Q: The target is prefoldin subunit 4 from Saccharomycetales, and the binder is a 63-residue minibinder.

Target sequence: MELLPEGKRNTTQVTYEDQQKINEFSKLIMRKDSIEQELSKEMQEKEYLDDVSLEIELIDEDEKVQYKIGDIFLFFKQSEAVEQLEKDVESIDAKIEELQNKQSDIDSRVSALKTELYAKFGDNINLER

Starting design: SLPEPARGMNPTELEALFELMQQMEEEEREAREQGGEEAAEAVRERYRRKLRFLFYQFRRARQ

Modelled complex:
């Protein structure tokens, strides 16, 4: 993500503002990679949570299961455990949506920066991944 | 499949697991005496589900 080699004649001056846009582009690409890794992890956790939810639904509502409160396990009704799992589903779904929104925002800004920098520098810059 | 219980359960997690396994063994034995292997298998299936939820609790604690 840098200006092309000296072999191309570069008659366009690089301003401080241009340097800031190039720096922002690089930071956004790194941030995007981090978000993709986090999103992949959260999606795996969601898949695991969905599997557990299906299994616990097959337990009778009045049966007891162990649930962790603080540092100890207590016996809860299956119906109470299901209620807590639903909250966990809501939480992870919200996190996944948040990450997807951040990814969309980054993609929009990266696209805008590419357009601006290519318009000014043309063949003298390579921003492609 | 069962969730990975993570490397080394702490004493509280071990106690919870032991308690569940003991309950299963007692209930399975009684069921087998009264309704044979089919009844014992039904008990094991119920406890397999409880075990999966317990391992989810272990996994969640490590997040």
């Amino acid at each position: 993500m840098e200006l092309l080699p000296e072999g191309k004649r570069n008659t366009t001056q690089v301003t401080y503002e241009d340097q800031q846009k190039i720096n922002e582009f690089s930071k956004l690409i790194m941030r995007k990679d981090s978000i993709e890794q986090e999103l992949s992890k959260e999606m795996q956790e969601k898949e695991y949570l969905d599997d557990v939810s299906l299994e616990i639904e097959l337990i009778d509502e009045d049966e007891k299961v162990q649930y962790k409160i603080g540092d100890i396990f207590l016996f809860f009704k299956q119906s109470e455990a299901v209620e807590q799992l639903e909250k966990d589903v809501e939480s992870i779904d919200a996190k996944i949506e948040e990450l997807q929104n951040k990814q969309s925002d980054i993609d929009s800004r990266v696209s805008a920066l590419k357009t601006e920098l290519y318009a000014k520098f043309g063949d003298n810059i390579n921003l492609e991944r | 499949s069962l969730p990975e219980p993570a490397r080394g359960m702490n004493p509280t997690e071990l106690e919870a697991l032991f308690e569940l396994m003991q309950q299963m063994e007692e209930e399975e034995r009684e069921a087998r005496e009264q309704g044979g292997e089919e009844a014992a298998e039904a008990v094991r299936e119920r406890y397999r589900r409880k075990l999966r939820f317990l391992f989810y609790q272990f996994r969640r604690a490590r997040q």

How does this design sit on the target?

A: Binder helix 3 lies across the target's helices and strands. Its F53 and Y56 rest on largely nonpolar surface, while its arginines and a lysine pair with surrounding acidic residues. Binder helix 2 covers target F73 and F75. All structures and outcomes here are computed rather than measured, with binding changes reflecting how a structure prediction model rates each variant's interface.

Q: What happens in the first trial, A16F+L54H+R59D?

A: Predicted binding is much weaker, so the start remains the running best. Binder A16 and L54 originally sit against target Q66 and F73, and binder R59 forms a salt bridge with target E45. The variant cannot be placed reliably. Crowding near the strands or repulsion from the reversed charge could be responsible.

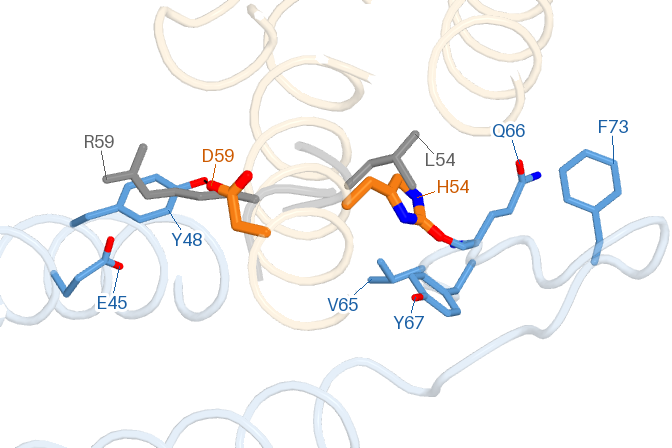
L54H+R59D near target E45, Y48, Q66 and F73, with old side chains gray, new ones orange and target residues blue. Each close-up shows one of several predicted models, with close polar atoms joined by dashes; the text follows the consensus of the predictions, so the two can differ.

Q: How does K50I+R60L+A61I fare?

A: It is expected to reduce affinity sharply, and no dependable pose emerges. Binder K50 and R60 pair with target E63 and D88, while binder A61 only grazes target K68. Nonpolar replacements cannot form those salt bridges, which may explain the loss.

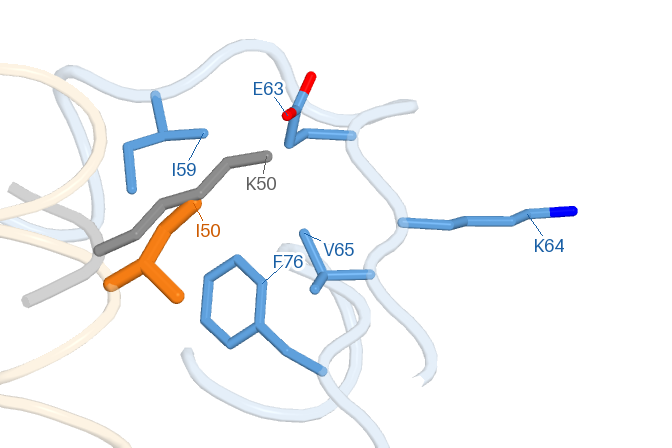
K50I beside target I59, E63, K64 and V65.

Q: And E13P+E19N+R49M?

A: Predicted binding falls steeply. Binder E13 and E19 normally lean on target F73 and F75, and binder R49 pairs with target E55. The new contacts are uncertain, but methionine lacks the charge for that pairing, and proline may disturb helix 2.

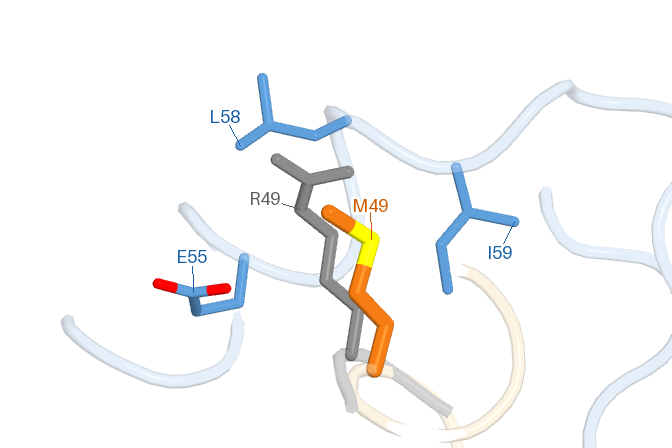
R49M with target E55, L58 and I59.

Q: What about A16L+F58M+R60E?

A: Much weaker binding is predicted, with no trustworthy placement. Binder A16 and F58 both touch target F73 in the running best. Glutamate at binder position 60 would face target D88, plausibly turning attraction into repulsion, though the swaps cannot be separated.

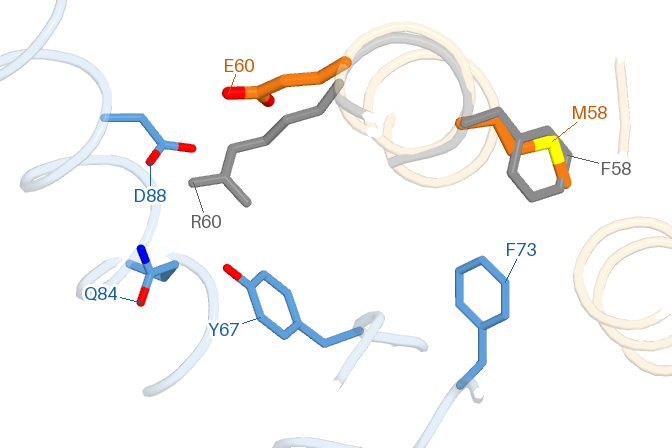
R60E+F58M overlaid on the earlier pose, with target Y67, F73, Q84 and D88.

Q: What does R49H+L54R+Y56M do?

A: Expected affinity drops far, and the pose is unresolved. Binder Y56 ordinarily nestles among target Y48, L49, V52 and L85 and hydrogen-bonds to D88, a double role methionine cannot copy. The other swaps remove the arginine paired with target E55 and put a charge where leucine meets target F73. Any of these could hurt.

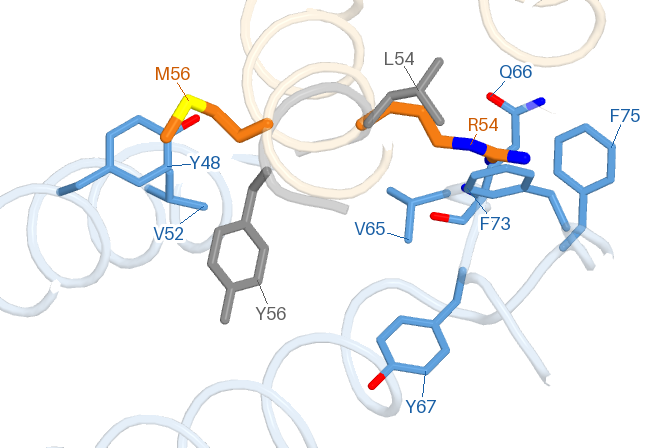
Y56M+L54R superimposed on the earlier pose, with target Y48, V52, Q66 and F73.

Q: What comes of Q57M?

A: Predicted binding is stronger, and this becomes the running best. Binder Q57, in helix 3, lies against target Y67 and F73 and hydrogen-bonds to the K68 backbone. Methionine gives up that bond and the F73 contact, settling against Y67 and K68. Binder R60 also gains a hydrogen bond to target Y67, and binder R59 packs against target E45. A flexible nonpolar chain probably suits the tyrosine ring and the lysine's hydrocarbon stem.

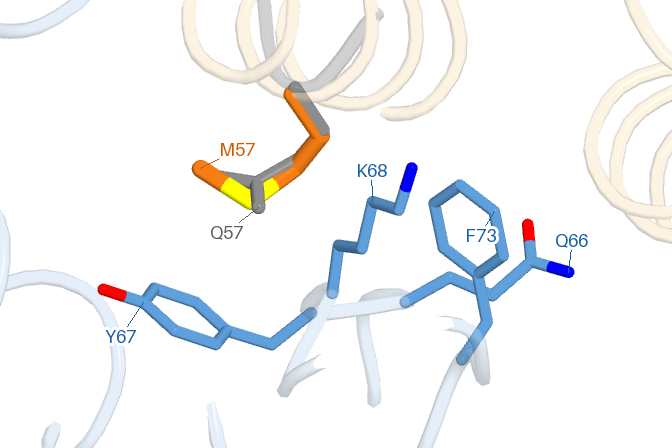
Q57M among target Q66, Y67, K68 and F73.

Q: With M57 carried forward, how does N10Q+L20P+F58Y do?

A: It is predicted to bind far more weakly, without a reliable pose. Binder N10, in a loop, and L20 only brush the target, while binder F58 rests on target F73. Proline may break helix 2, or tyrosine's hydroxyl may fit poorly.

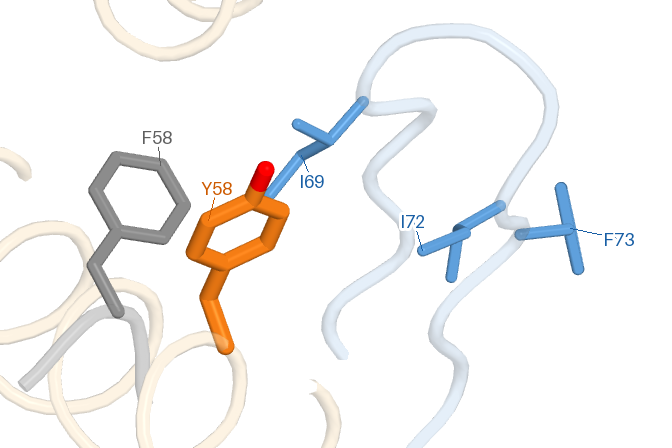
F58Y near target I69, I72 and F73.

Q: What is the result of A16E+K50Y+R52M?

A: A large loss of affinity is expected. The binder shifts, with E16 meeting target I69 instead of Q66 and F73. Binder Y50 hydrogen-bonds to target E63 and touches I59, V65 and F76, but the salt bridge is gone. Binder M52 lies on target V52 and E55, which arginine only skimmed. These contacts apparently cannot offset helix 2 losing its hold on target F73 and F75.

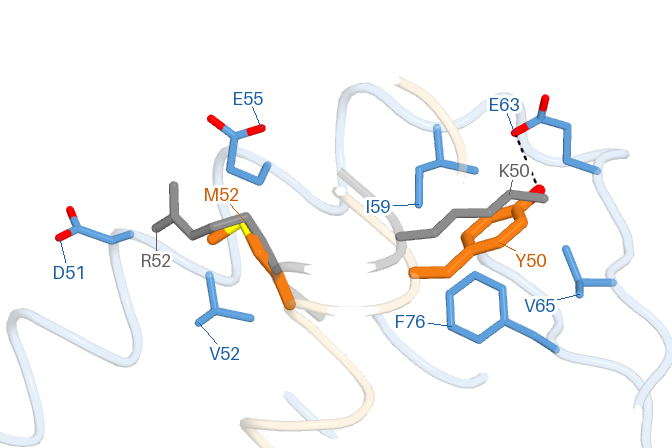
K50Y+R52M with target V52, E55, I59, E63, V65 and F76.

Q: And E13N+R46M+M57G?

A: Predicted binding is far weaker, and the arrangement is uncertain. The swaps alter binder E13 beside target F73, remove the charge that binder R46 offers target E63, and delete the side chain lying on target Y67 and K68. Glycine may also loosen helix 3.

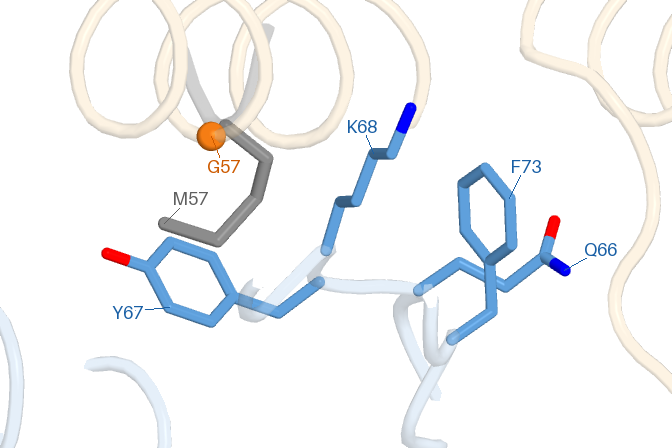
M57G beside target Q66, Y67, K68 and F73.

Q: How does P5A+Q23E+R52A turn out?

A: It is expected to enhance affinity, so all three swaps join the running best. Binder position 5, in helix 1, has no lasting target contact, and position 23 grazes target F75 either way. Binder A52 sits against target E55, where arginine made only glancing contacts. These small differences do not clearly explain the gain.

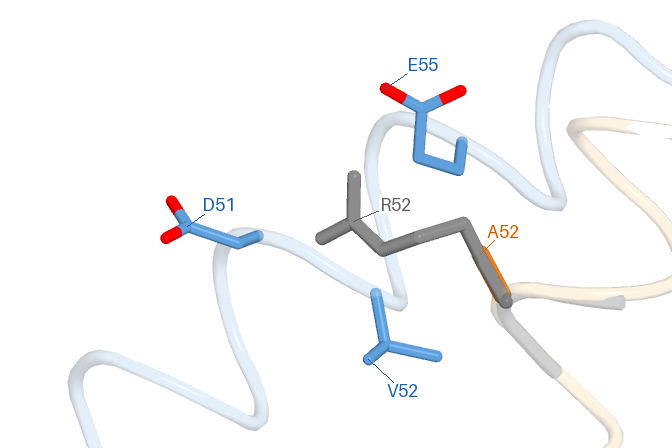
R52A with target D51, V52 and E55.

Q: What follows from T12D+K50L+M57Q?

A: The prediction is much weaker binding. In a shifted pose, binder position 12 moves from target F73 to I69 and G70. Binder L50 touches target V65 and F76 but cannot form the salt bridge to E63, and the restored binder Q57 finds no steady partner. Losing lysine's anchor may contribute to the slide.

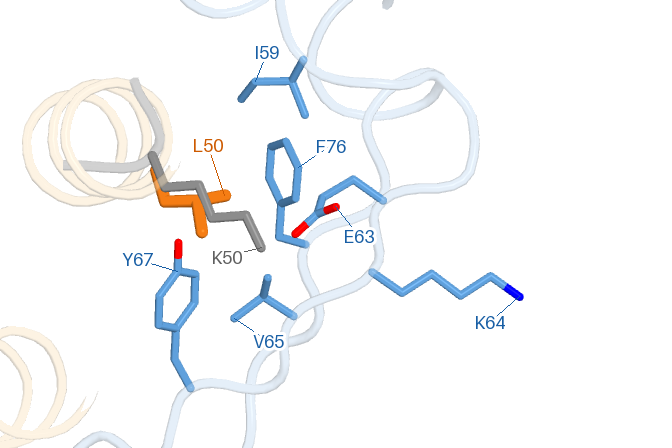
K50L near target E63, K64, V65, Y67 and F76.

Q: What about R49K+F53L+F55W?

A: Affinity is expected to fall greatly, with no credible pose. Binder F53 normally fills a patch formed by target I56, V65, Y67, A81 and L85, which leucine may fill less well. Lysine keeps the charge of binder R49 with less reach toward target E55, and tryptophan enlarges a residue that hardly meets target Y48.

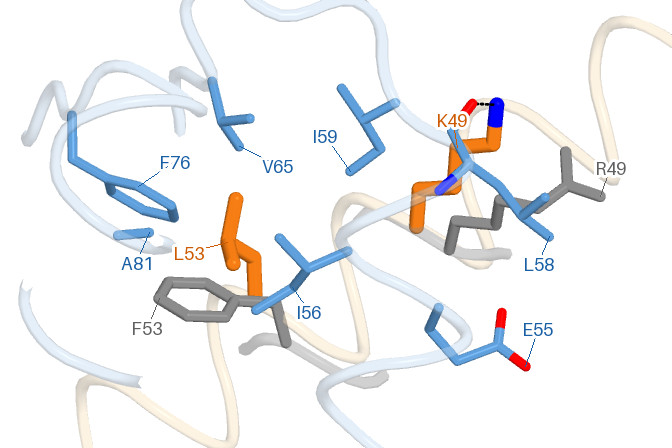
F53L+R49K among target E55, I56, I59, V65 and A81.

Q: And F53L in different company, as T12D+E45R+F53L?

A: Predicted binding is again much weaker. The pose moves, and binder L53 retains target I56 and V65 but trades Y67, A81 and L85 for I59 and F76. Binder D12 loses target F73, while binder position 45 has no steady contact before or after. The phenylalanine ring may help seat the helix, though neither trial isolates it.

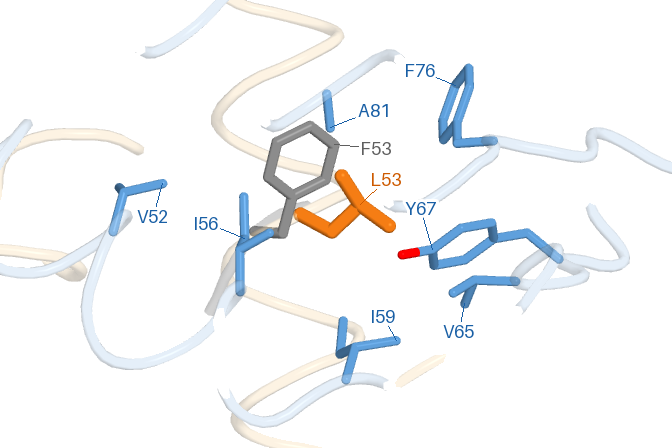
F53L with target I56, I59, V65, Y67, F76 and A81.

Q: How does K50Y+F55L+M57F compare?

A: It is expected to reduce affinity, though less severely. Binder Y50 replaces the salt bridge to target E63 with a hydrogen bond, and binder F57 meets target I69 and L74 instead of Y67 and K68. Binder position 55 still just brushes target Y48. The pose shifts and binder T12 and E13 leave target F73, perhaps to accommodate the new rings.

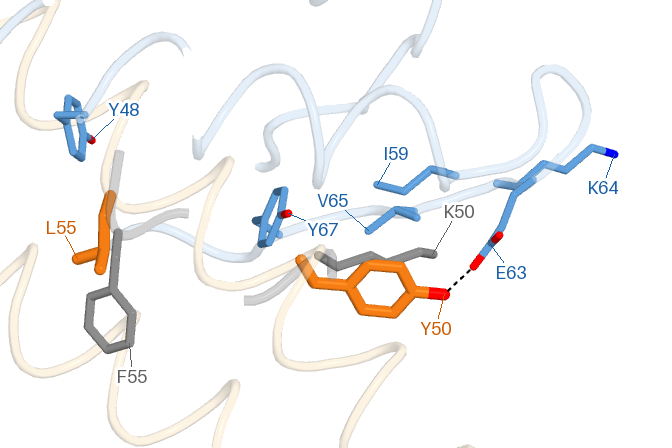
K50Y+F55L near target Y48, I59, E63, V65 and Y67.

Q: What does L51A+F58V+Q63N do?

A: Stronger binding is predicted, making this the running best. Binder position 51 stays out of steady contact, V58 only grazes target F73 where phenylalanine rested on it, and the terminal N63 keeps glutamine's hydrogen bond to target E45. Binder E13 gains packing against target K68, and target Q66 now meets binder F53 rather than L54. Smaller side chains may let the helices settle differently, but no single swap can take the credit.

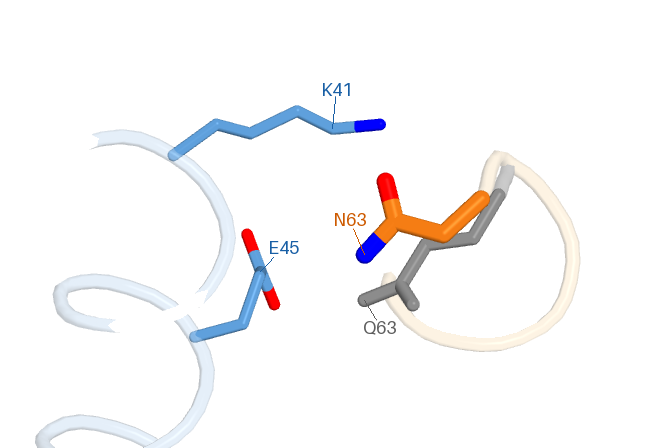
Q63N with target K41 and E45.

Q: From there, what happens with E23W+R49M+R60M?

A: Predicted binding weakens greatly, leaving no reliable pose. Binder E23 is marginal, beside target F75, but binder R49 and R60 form salt bridges with target E55 and D88. Methionine offers length without charge, so losing those pairs is a plausible cause.

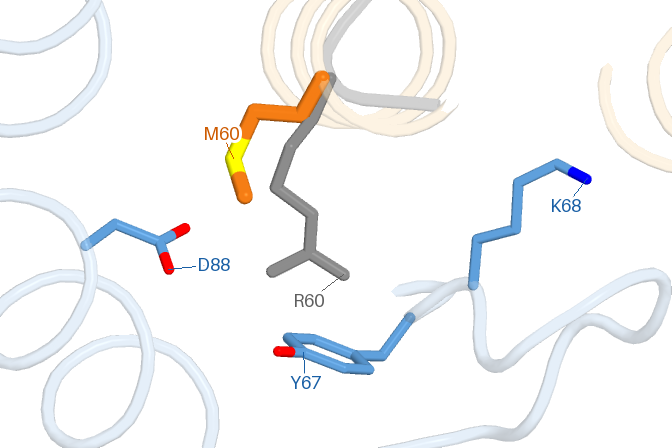
R60M overlaid on the earlier pose, with target Y67, K68 and D88.

Q: And R60L alone?

A: This swap is expected to reduce affinity sharply. Binder R60 pairs with target D88 and hydrogen-bonds to target Y67 and the K68 backbone. Leucine makes no lasting contact, and the salt bridge from binder E13 to target K68 also disappears. The site appears to need a long, positive hydrogen-bond donor, consistent with the earlier trials carrying leucine, glutamate or methionine here.

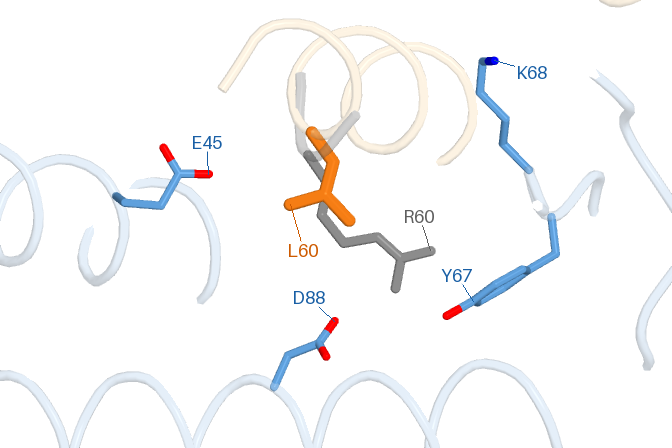
R60L near target E45, Y67, K68 and D88.

Q: How does A16K+A52G+Y56L fare?

A: Predicted binding is much weaker, and the running best stands. Binder L56 lies against target D51, V52 and E55, losing tyrosine's contacts with L49 and L85 and its hydrogen bond to D88. Binder K16 still touches target Q66 and F73 but lacks alanine's backbone hydrogen bond, and binder position 52 remains peripheral. Losing the tyrosine may matter, as may lysine's bulk or glycine's flexibility.

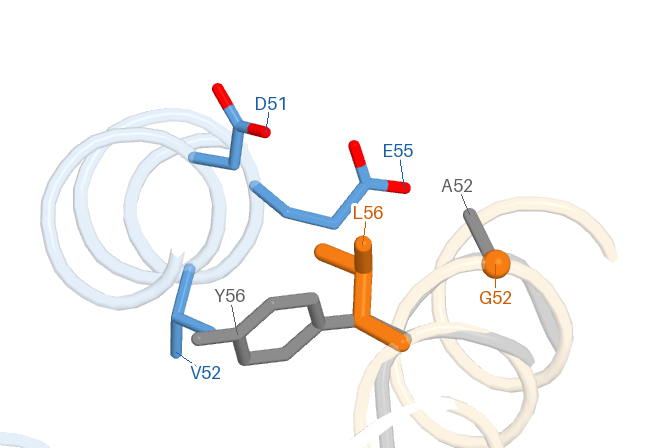
Y56L+A52G with target D51, V52 and E55, the earlier binder overlaid on the variant's pose.

Q: Which design is best overall?

A: The one carrying P5A+Q23E+L51A+R52A+Q57M+F58V+Q63N. Its predicted binding is much stronger than the start's, and its interface is modelled with confidence.

Final design: SLPEAARGMNPTELEALFELMQEMEEEEREAREQGGEEAAEAVRERYRRKAAFLFYMVRRARN

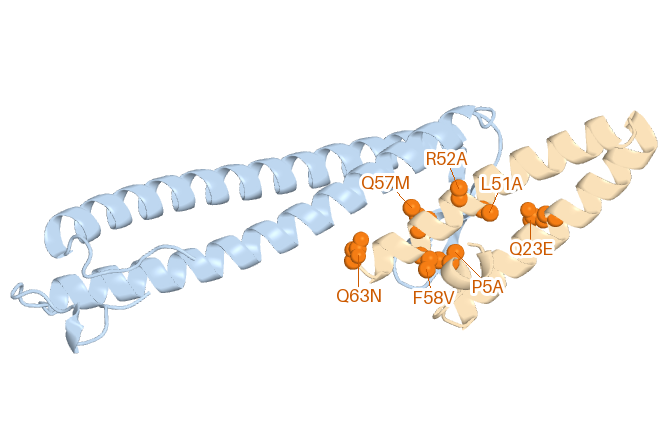
The final complex, with the target pale blue, the binder pale orange and side chains that differ from the start as orange spheres.

Q: What does this target want from a binder?

A: The predictions favor a helix with a nonpolar center and positive flanks. In the center, binder F53 and Y56 supply aromatic rings, and flexible M57 lies on target Y67 and K68. Around them, binder R49, K50, R59 and R60 pair with target E55, E63, E45 and D88, respectively. Binder helix 2 covers target F73 through T12, E13 and a small A16. The evidence is clearest for M57 and R60, whose effects are isolated. The rest is inferred from contacts and combined swaps.

Smaller side chains are compatible with stronger predicted binding at binder positions 51, 52 and 58. The predictions disfavor designs that neutralize or reverse the flanking charges, shrink the central rings, enlarge position 16 or put proline into helix 2.